Biochemist: The target is a ribosomal subunit interface protein from Paracoccaceae, with this sequence: MQKRRDDMQFQMNTGSDIHGDRHLVDDAEKIVTAALGHLAHRLSRLEVHLADVNGAKGGADDIRCTIEARPEGMKPLAVTHSDANAKAAMHGAAKKLRTLLDSEFGKLARR

The starting binder is a nanobody, numbered sequentially like the target: QVQLVESGGGLVQAGGSLRLSCAASGFTFRIASMGWYRQAPGKEREFVAAIHLIVGITYYADSVKGRFTISRDNAKNTVYLQMNSLKPEDTAVYYCAVDDDGLLPYGLGPAYWGQGTQVTVSS

Structural biologist: All the structures and binding effects here come from computation, so they are informed guesses rather than measurements.

Biochemist: Would you expect D100→R, in the binder's CDR3, to help it engage the target?

Structural biologist: Yes, it is predicted to help. The contacts don't show why: both residues only graze the target's T80, and the binder's L103 loses its contact with target V79. Reversing the charge may matter over a longer range. This variant becomes the baseline.

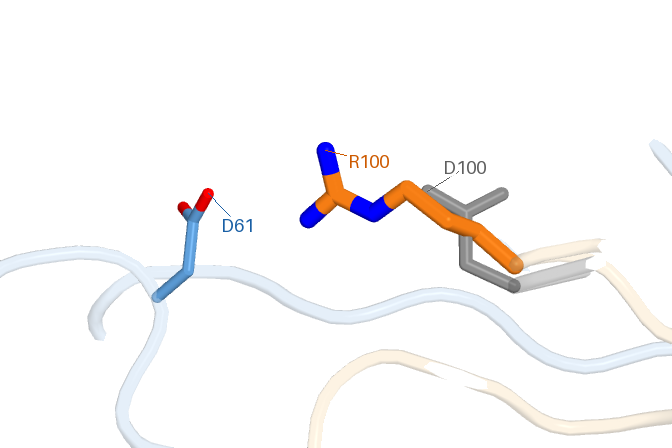
D100→R beside target D61, with the old side chain gray, the new one orange and target residues blue. Each close-up shows one of several predicted models, with close polar atoms joined by dashes; only those that persist from model to model count as bonds in the text.

Biochemist: Is binding better after F29→K/I57→F, or not?

Structural biologist: Not in the prediction, where it's worse. In CDR1, F29 brushes the target's V53 and R64, while lysine finds no lasting partner. In CDR2, phenylalanine keeps I57's contacts with target E68 and P76 and adds L77 and A78. The binder gains some packing elsewhere, but its H52 loses a hydrogen bond to target T80. Either replacement could be responsible, and neither is kept.

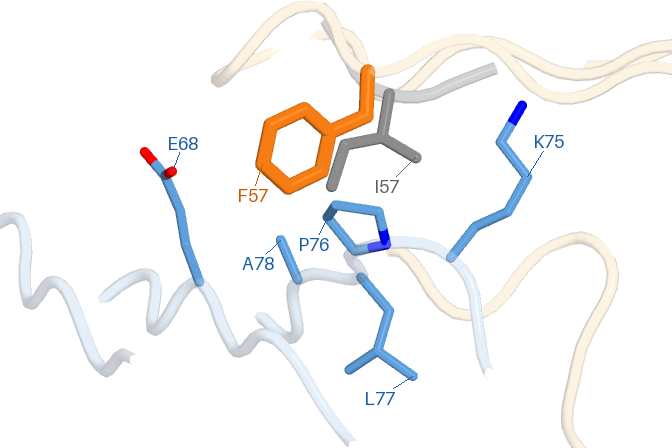
I57→F with target E68, P76, L77 and A78.

Biochemist: Would D101→Y/Y106→R be a step backward?

Structural biologist: Yes, predicted binding worsens sharply, and the binder can't be placed reliably. In the baseline, its D101 pairs backbone to backbone with T80 on a target strand and forms a salt bridge with K96 on a helix. Its Y106 lies against target L77, L100 and E104. The variant removes both a complementary charge and a ring that covers leucines, and either loss could be costly.

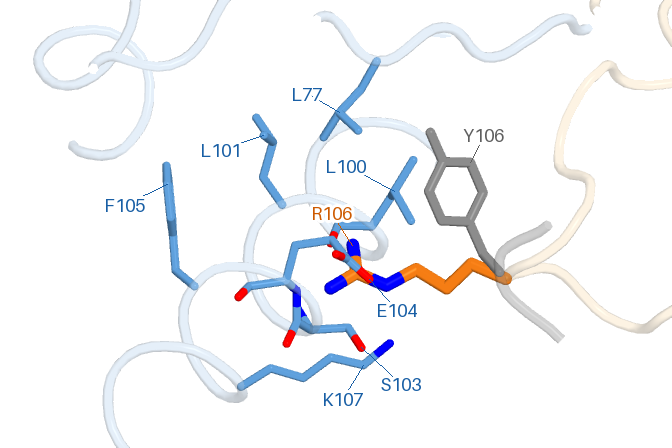
Y106→R laid onto the baseline pose, near target L77, L100 and E104.

Biochemist: Does I57→F alone raise, lower or preserve binding?

Structural biologist: It lowers predicted binding. The ring again reaches the target's L77 and A78 as well as E68 and P76, so touching more residues is no guarantee of improvement. I infer that compact, branched isoleucine fits this junction of loop and strand better. I57 stays.

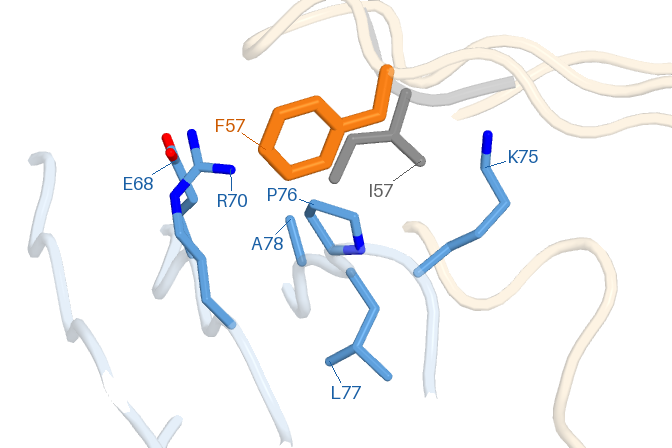
I57→F among target E68, K75, P76, L77 and A78.

Biochemist: True or false: the V55→T variant and the baseline bind about equally?

Structural biologist: False; the variant is predicted to bind far worse, with no dependable pose. The binder's V55, in CDR2, rests against H49 on a target strand. Threonine has nearly the same shape but trades a methyl for a hydroxyl, which may lose its water there without finding a partner.

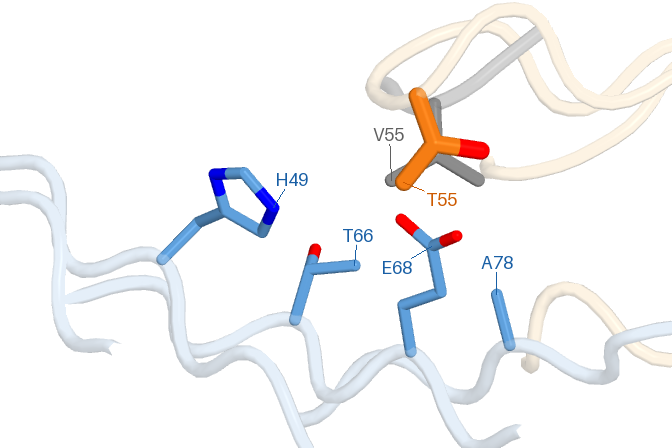
V55→T with target H49, T66, E68 and A78.

Biochemist: How would you classify R30→L/G102→A: enhancing, neutral or detrimental?

Structural biologist: Strongly detrimental to predicted affinity. Neither residue at binder position 30 holds a consistent contact. G102 skims the target's A78, and alanine also skims V79. The binder's L103 gains a backbone hydrogen bond with A78, while its A32 comes away from target T80. The added methyl might shift CDR3 along the strand, but I can't separate that from losing the arginine.

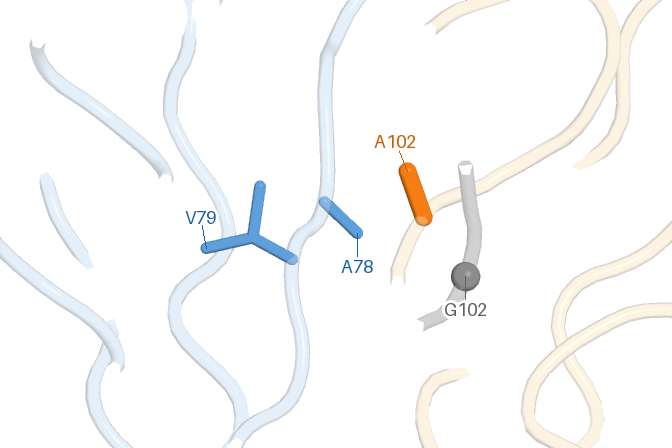
G102→A next to target A78 and V79.

Biochemist: Would you expect F29→K/P105→Y to help engagement?

Structural biologist: Yes, the prediction says it should. Where F29 only brushes the target, K29 now settles against V53 in a target loop and hydrogen bonds through its backbone to R64. Position 105 has no persistent target contact as proline or tyrosine, though losing proline could reshape CDR3. The credit can't be divided, and both replacements enter the baseline.

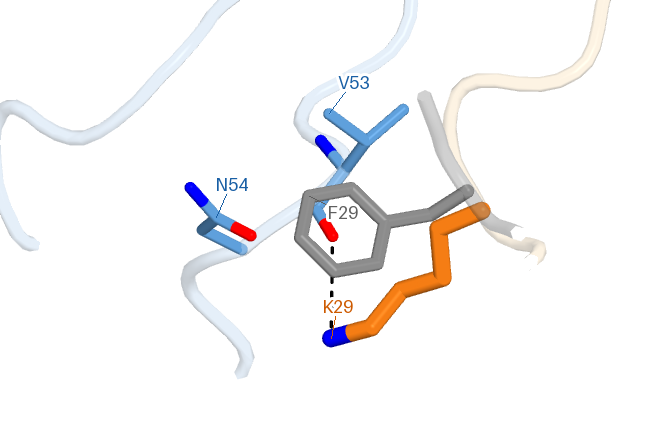
F29→K near target V53 and N54.

Biochemist: Is binding better after K29→I?

Structural biologist: Not better; predicted binding is about unchanged. Isoleucine keeps the contact with target V53, as a nonpolar side chain readily can, but the backbone bond to R64 goes. Apparently neither that bond nor the positive charge is essential. The baseline keeps K29.

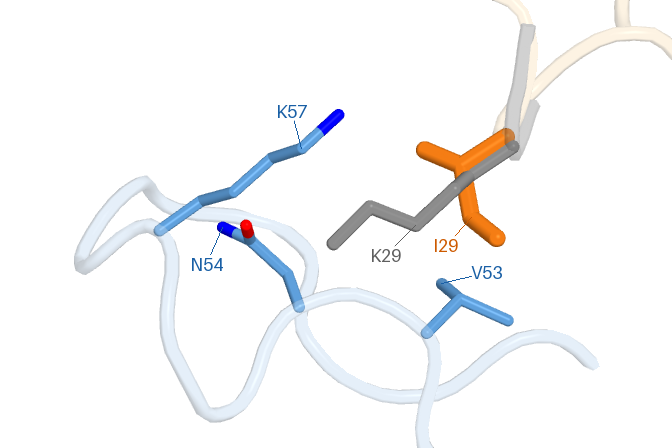
K29→I near target V53, N54 and K57.

Biochemist: Would K29→Q/D101→L set the binder back?

Structural biologist: Yes, predicted binding falls steeply and the pose becomes uncertain. Binder K29 had been touching target V53 and R64, and D101 holding T80 and K96. Since position 29 tolerates isoleucine, I suspect the leucine, which can't form a salt bridge with K96, although the pair doesn't prove it.

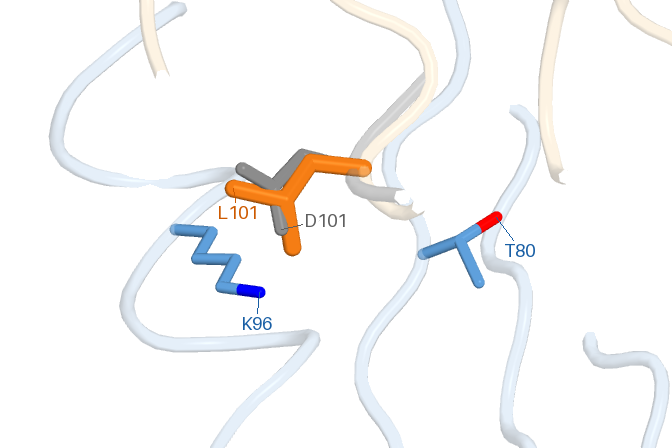
D101→L laid onto the baseline pose, with target T80 and K96.

Biochemist: Does Y105→G/L108→G raise, lower or preserve binding?

Structural biologist: It lowers predicted binding greatly, leaving no trustworthy pose. The direct contacts explain little: binder Y105 has no regular partner on the target, and L108 only grazes target L100. Two glycines may make CDR3 too flexible to present D101 and Y106.

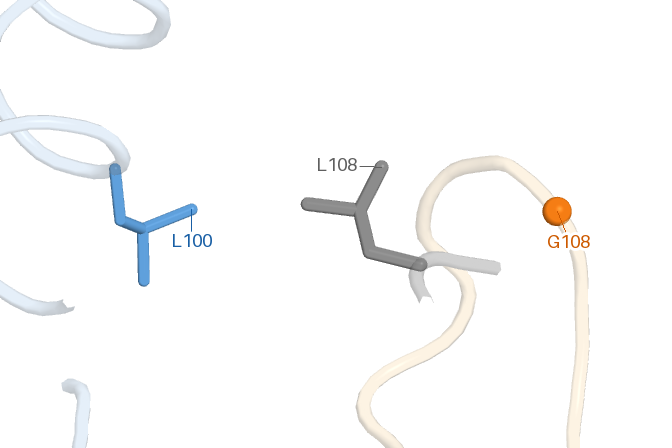
L108→G laid onto the baseline pose, near target L100.

Biochemist: Suppose I claim that H52→S/G102→V binds about as well as the baseline. True or false?

Structural biologist: False; it is predicted to bind much worse, and its placement is unresolved. The binder's H52, in CDR2, leans on target A78 and hydrogen bonds to T80, contacts that the shorter serine may not reach. Valine adds bulk where G102 passes close to A78. Both variants that enlarge G102 fare badly, which hints at limited room, but each carries another replacement.

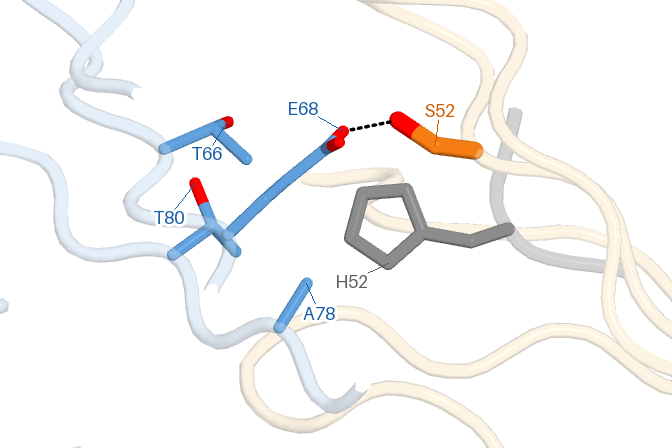
H52→S with target T66, E68, A78 and T80.

Biochemist: Is I57→H enhancing, neutral or detrimental?

Structural biologist: Detrimental, as modelled. Histidine keeps isoleucine's contacts with target E68, P76 and L77 and adds a hydrogen bond to E68. However, the neighboring binder residue T58 loses its backbone bond to target K75. As with phenylalanine, a flat ring seems to suit this spot less well than a branched aliphatic chain.

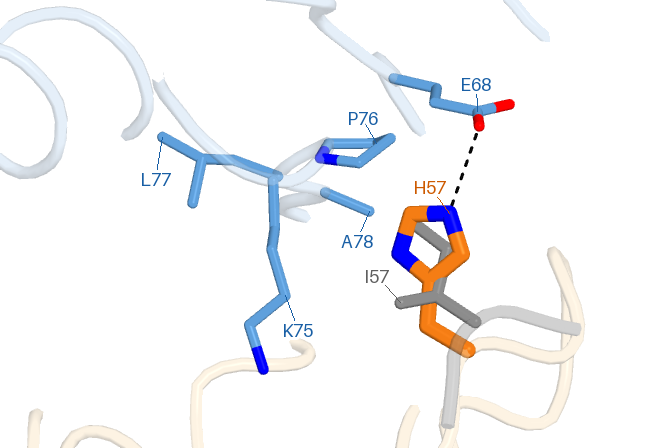
I57→H among target E68, K75, P76, L77 and A78.

Biochemist: Would you expect Y59→D to help the binder engage?

Structural biologist: No, it is predicted to hinder engagement severely. Y59, in CDR2, lies against K75 in a target loop. Aspartate forms a salt bridge with that lysine instead, and the binder's I57 loses contact with target E68. An exposed charge pair probably repays less than a broad ring lying along the lysine's hydrocarbon chain.

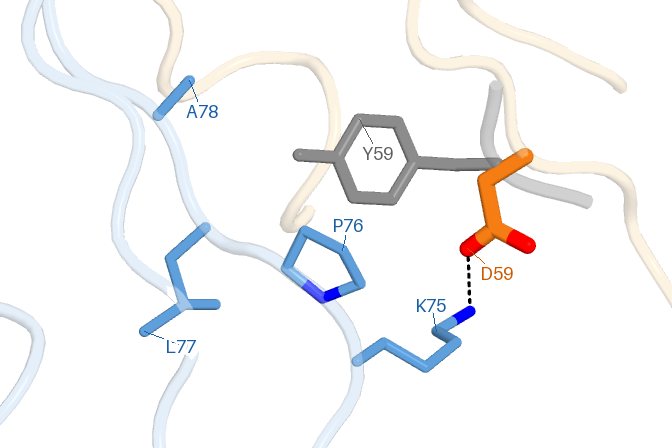
Y59→D with target K75, P76, L77 and A78.

Biochemist: Is binding any better after I57→F/D101→N?

Structural biologist: No, it's far worse in the prediction. Phenylalanine adds target A78 to I57's contacts, and binder K29 slips off target V53. Asparagine keeps the backbone pairing with target T80 but loses the salt bridge to K96. I57→F alone cost less on an earlier baseline, which suggests that D101's charge matters too.

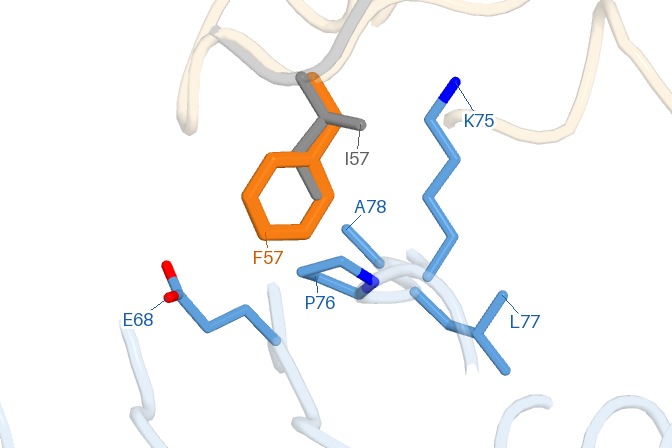
I57→F with target E68, K75, P76, L77 and A78.

Biochemist: Would H52→N/D101→Q be a step backward?

Structural biologist: Yes, a large one for predicted binding, and no convincing pose emerges. The replacements affect both binder residues that hydrogen bond to target T80, with H52 also touching A78. Glutamine is neutral and can't replace D101's salt bridge to K96. That fits the other D101 variants, though H52→N could contribute.

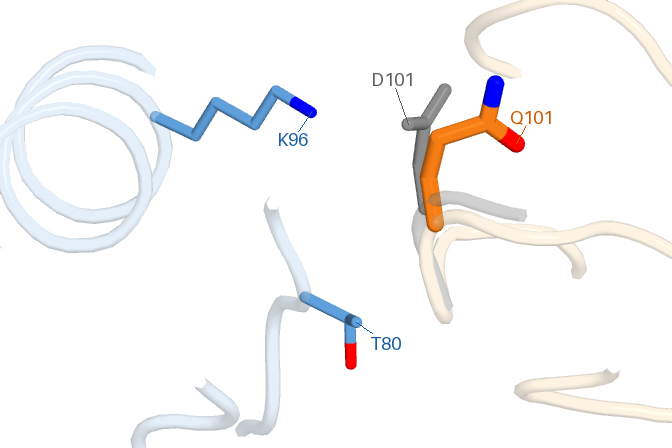
D101→Q laid onto the baseline pose, with target T80 and K96.

Biochemist: Does K29→R/H52→N raise, lower or preserve binding?

Structural biologist: It raises predicted binding. Arginine keeps K29's backbone bond to target R64 but gives up the packing against V53. Asparagine only brushes target A78 and lacks H52's bond to T80. These losses don't explain the gain, and neither replacement can claim it alone. Histidine is evidently dispensable here, which points further toward D101→Q as the trouble in the previous variant. Both replacements are carried forward.

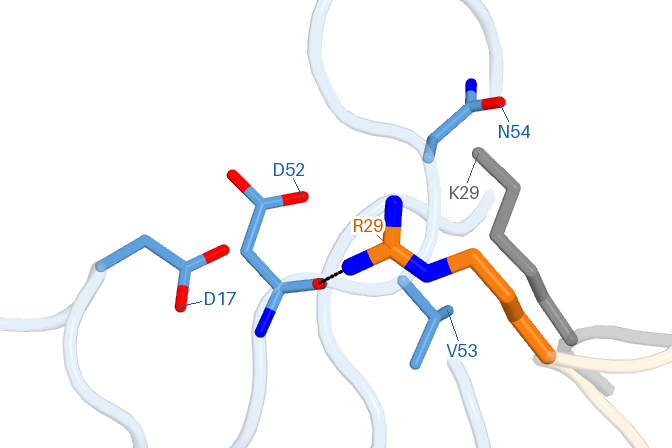
K29→R near target D17, D52, V53 and N54.

Biochemist: Which design comes out best overall?

Structural biologist: That one, which differs from the start by F29→R/H52→N/D100→R/P105→Y. It is predicted to bind far better than the starting nanobody, with a confidently modelled interface.

Its sequence is: QVQLVESGGGLVQAGGSLRLSCAASGFTRRIASMGWYRQAPGKEREFVAAINLIVGITYYADSVKGRFTISRDNAKNTVYLQMNSLKPEDTAVYYCAVDRDGLLYYGLGPAYWGQGTQVTVSS

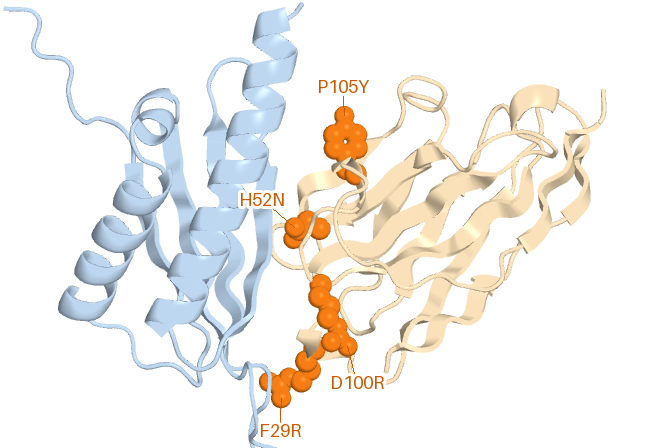
The whole final complex, with the target pale blue, the binder pale orange and side chains that differ from the start as orange spheres.

Biochemist: So what does this target want from a binder?

Structural biologist: The predictions favor nonpolar coverage of its strands and neighboring loop by CDR2: binder I54 on target R64 and T66, V55 on H49 and E68, I57 on E68, P76 and L77, and the ring of Y59 on K75, which T58's backbone also holds. In CDR3, they favor aspartate at 101, pairing with target T80's backbone and K96's charge, and tyrosine at 106 over the helix residues L100 and E104. In CDR1, binder A32 sits on target T80, R30 contacts V53 and D61, and R29's backbone bonds to R64.

Binder position 29 accepts varied side chains, 52 can take asparagine, and 100 does better with arginine than aspartate. The predictions disfavor threonine at 55, rings at 57 and aspartate at 59. On the weaker evidence of paired replacements, they also argue against neutralizing D101, putting arginine at 106, enlarging G102 or adding glycines to CDR3. An extra hydrogen bond or salt bridge is not enough when it disturbs the fit around it.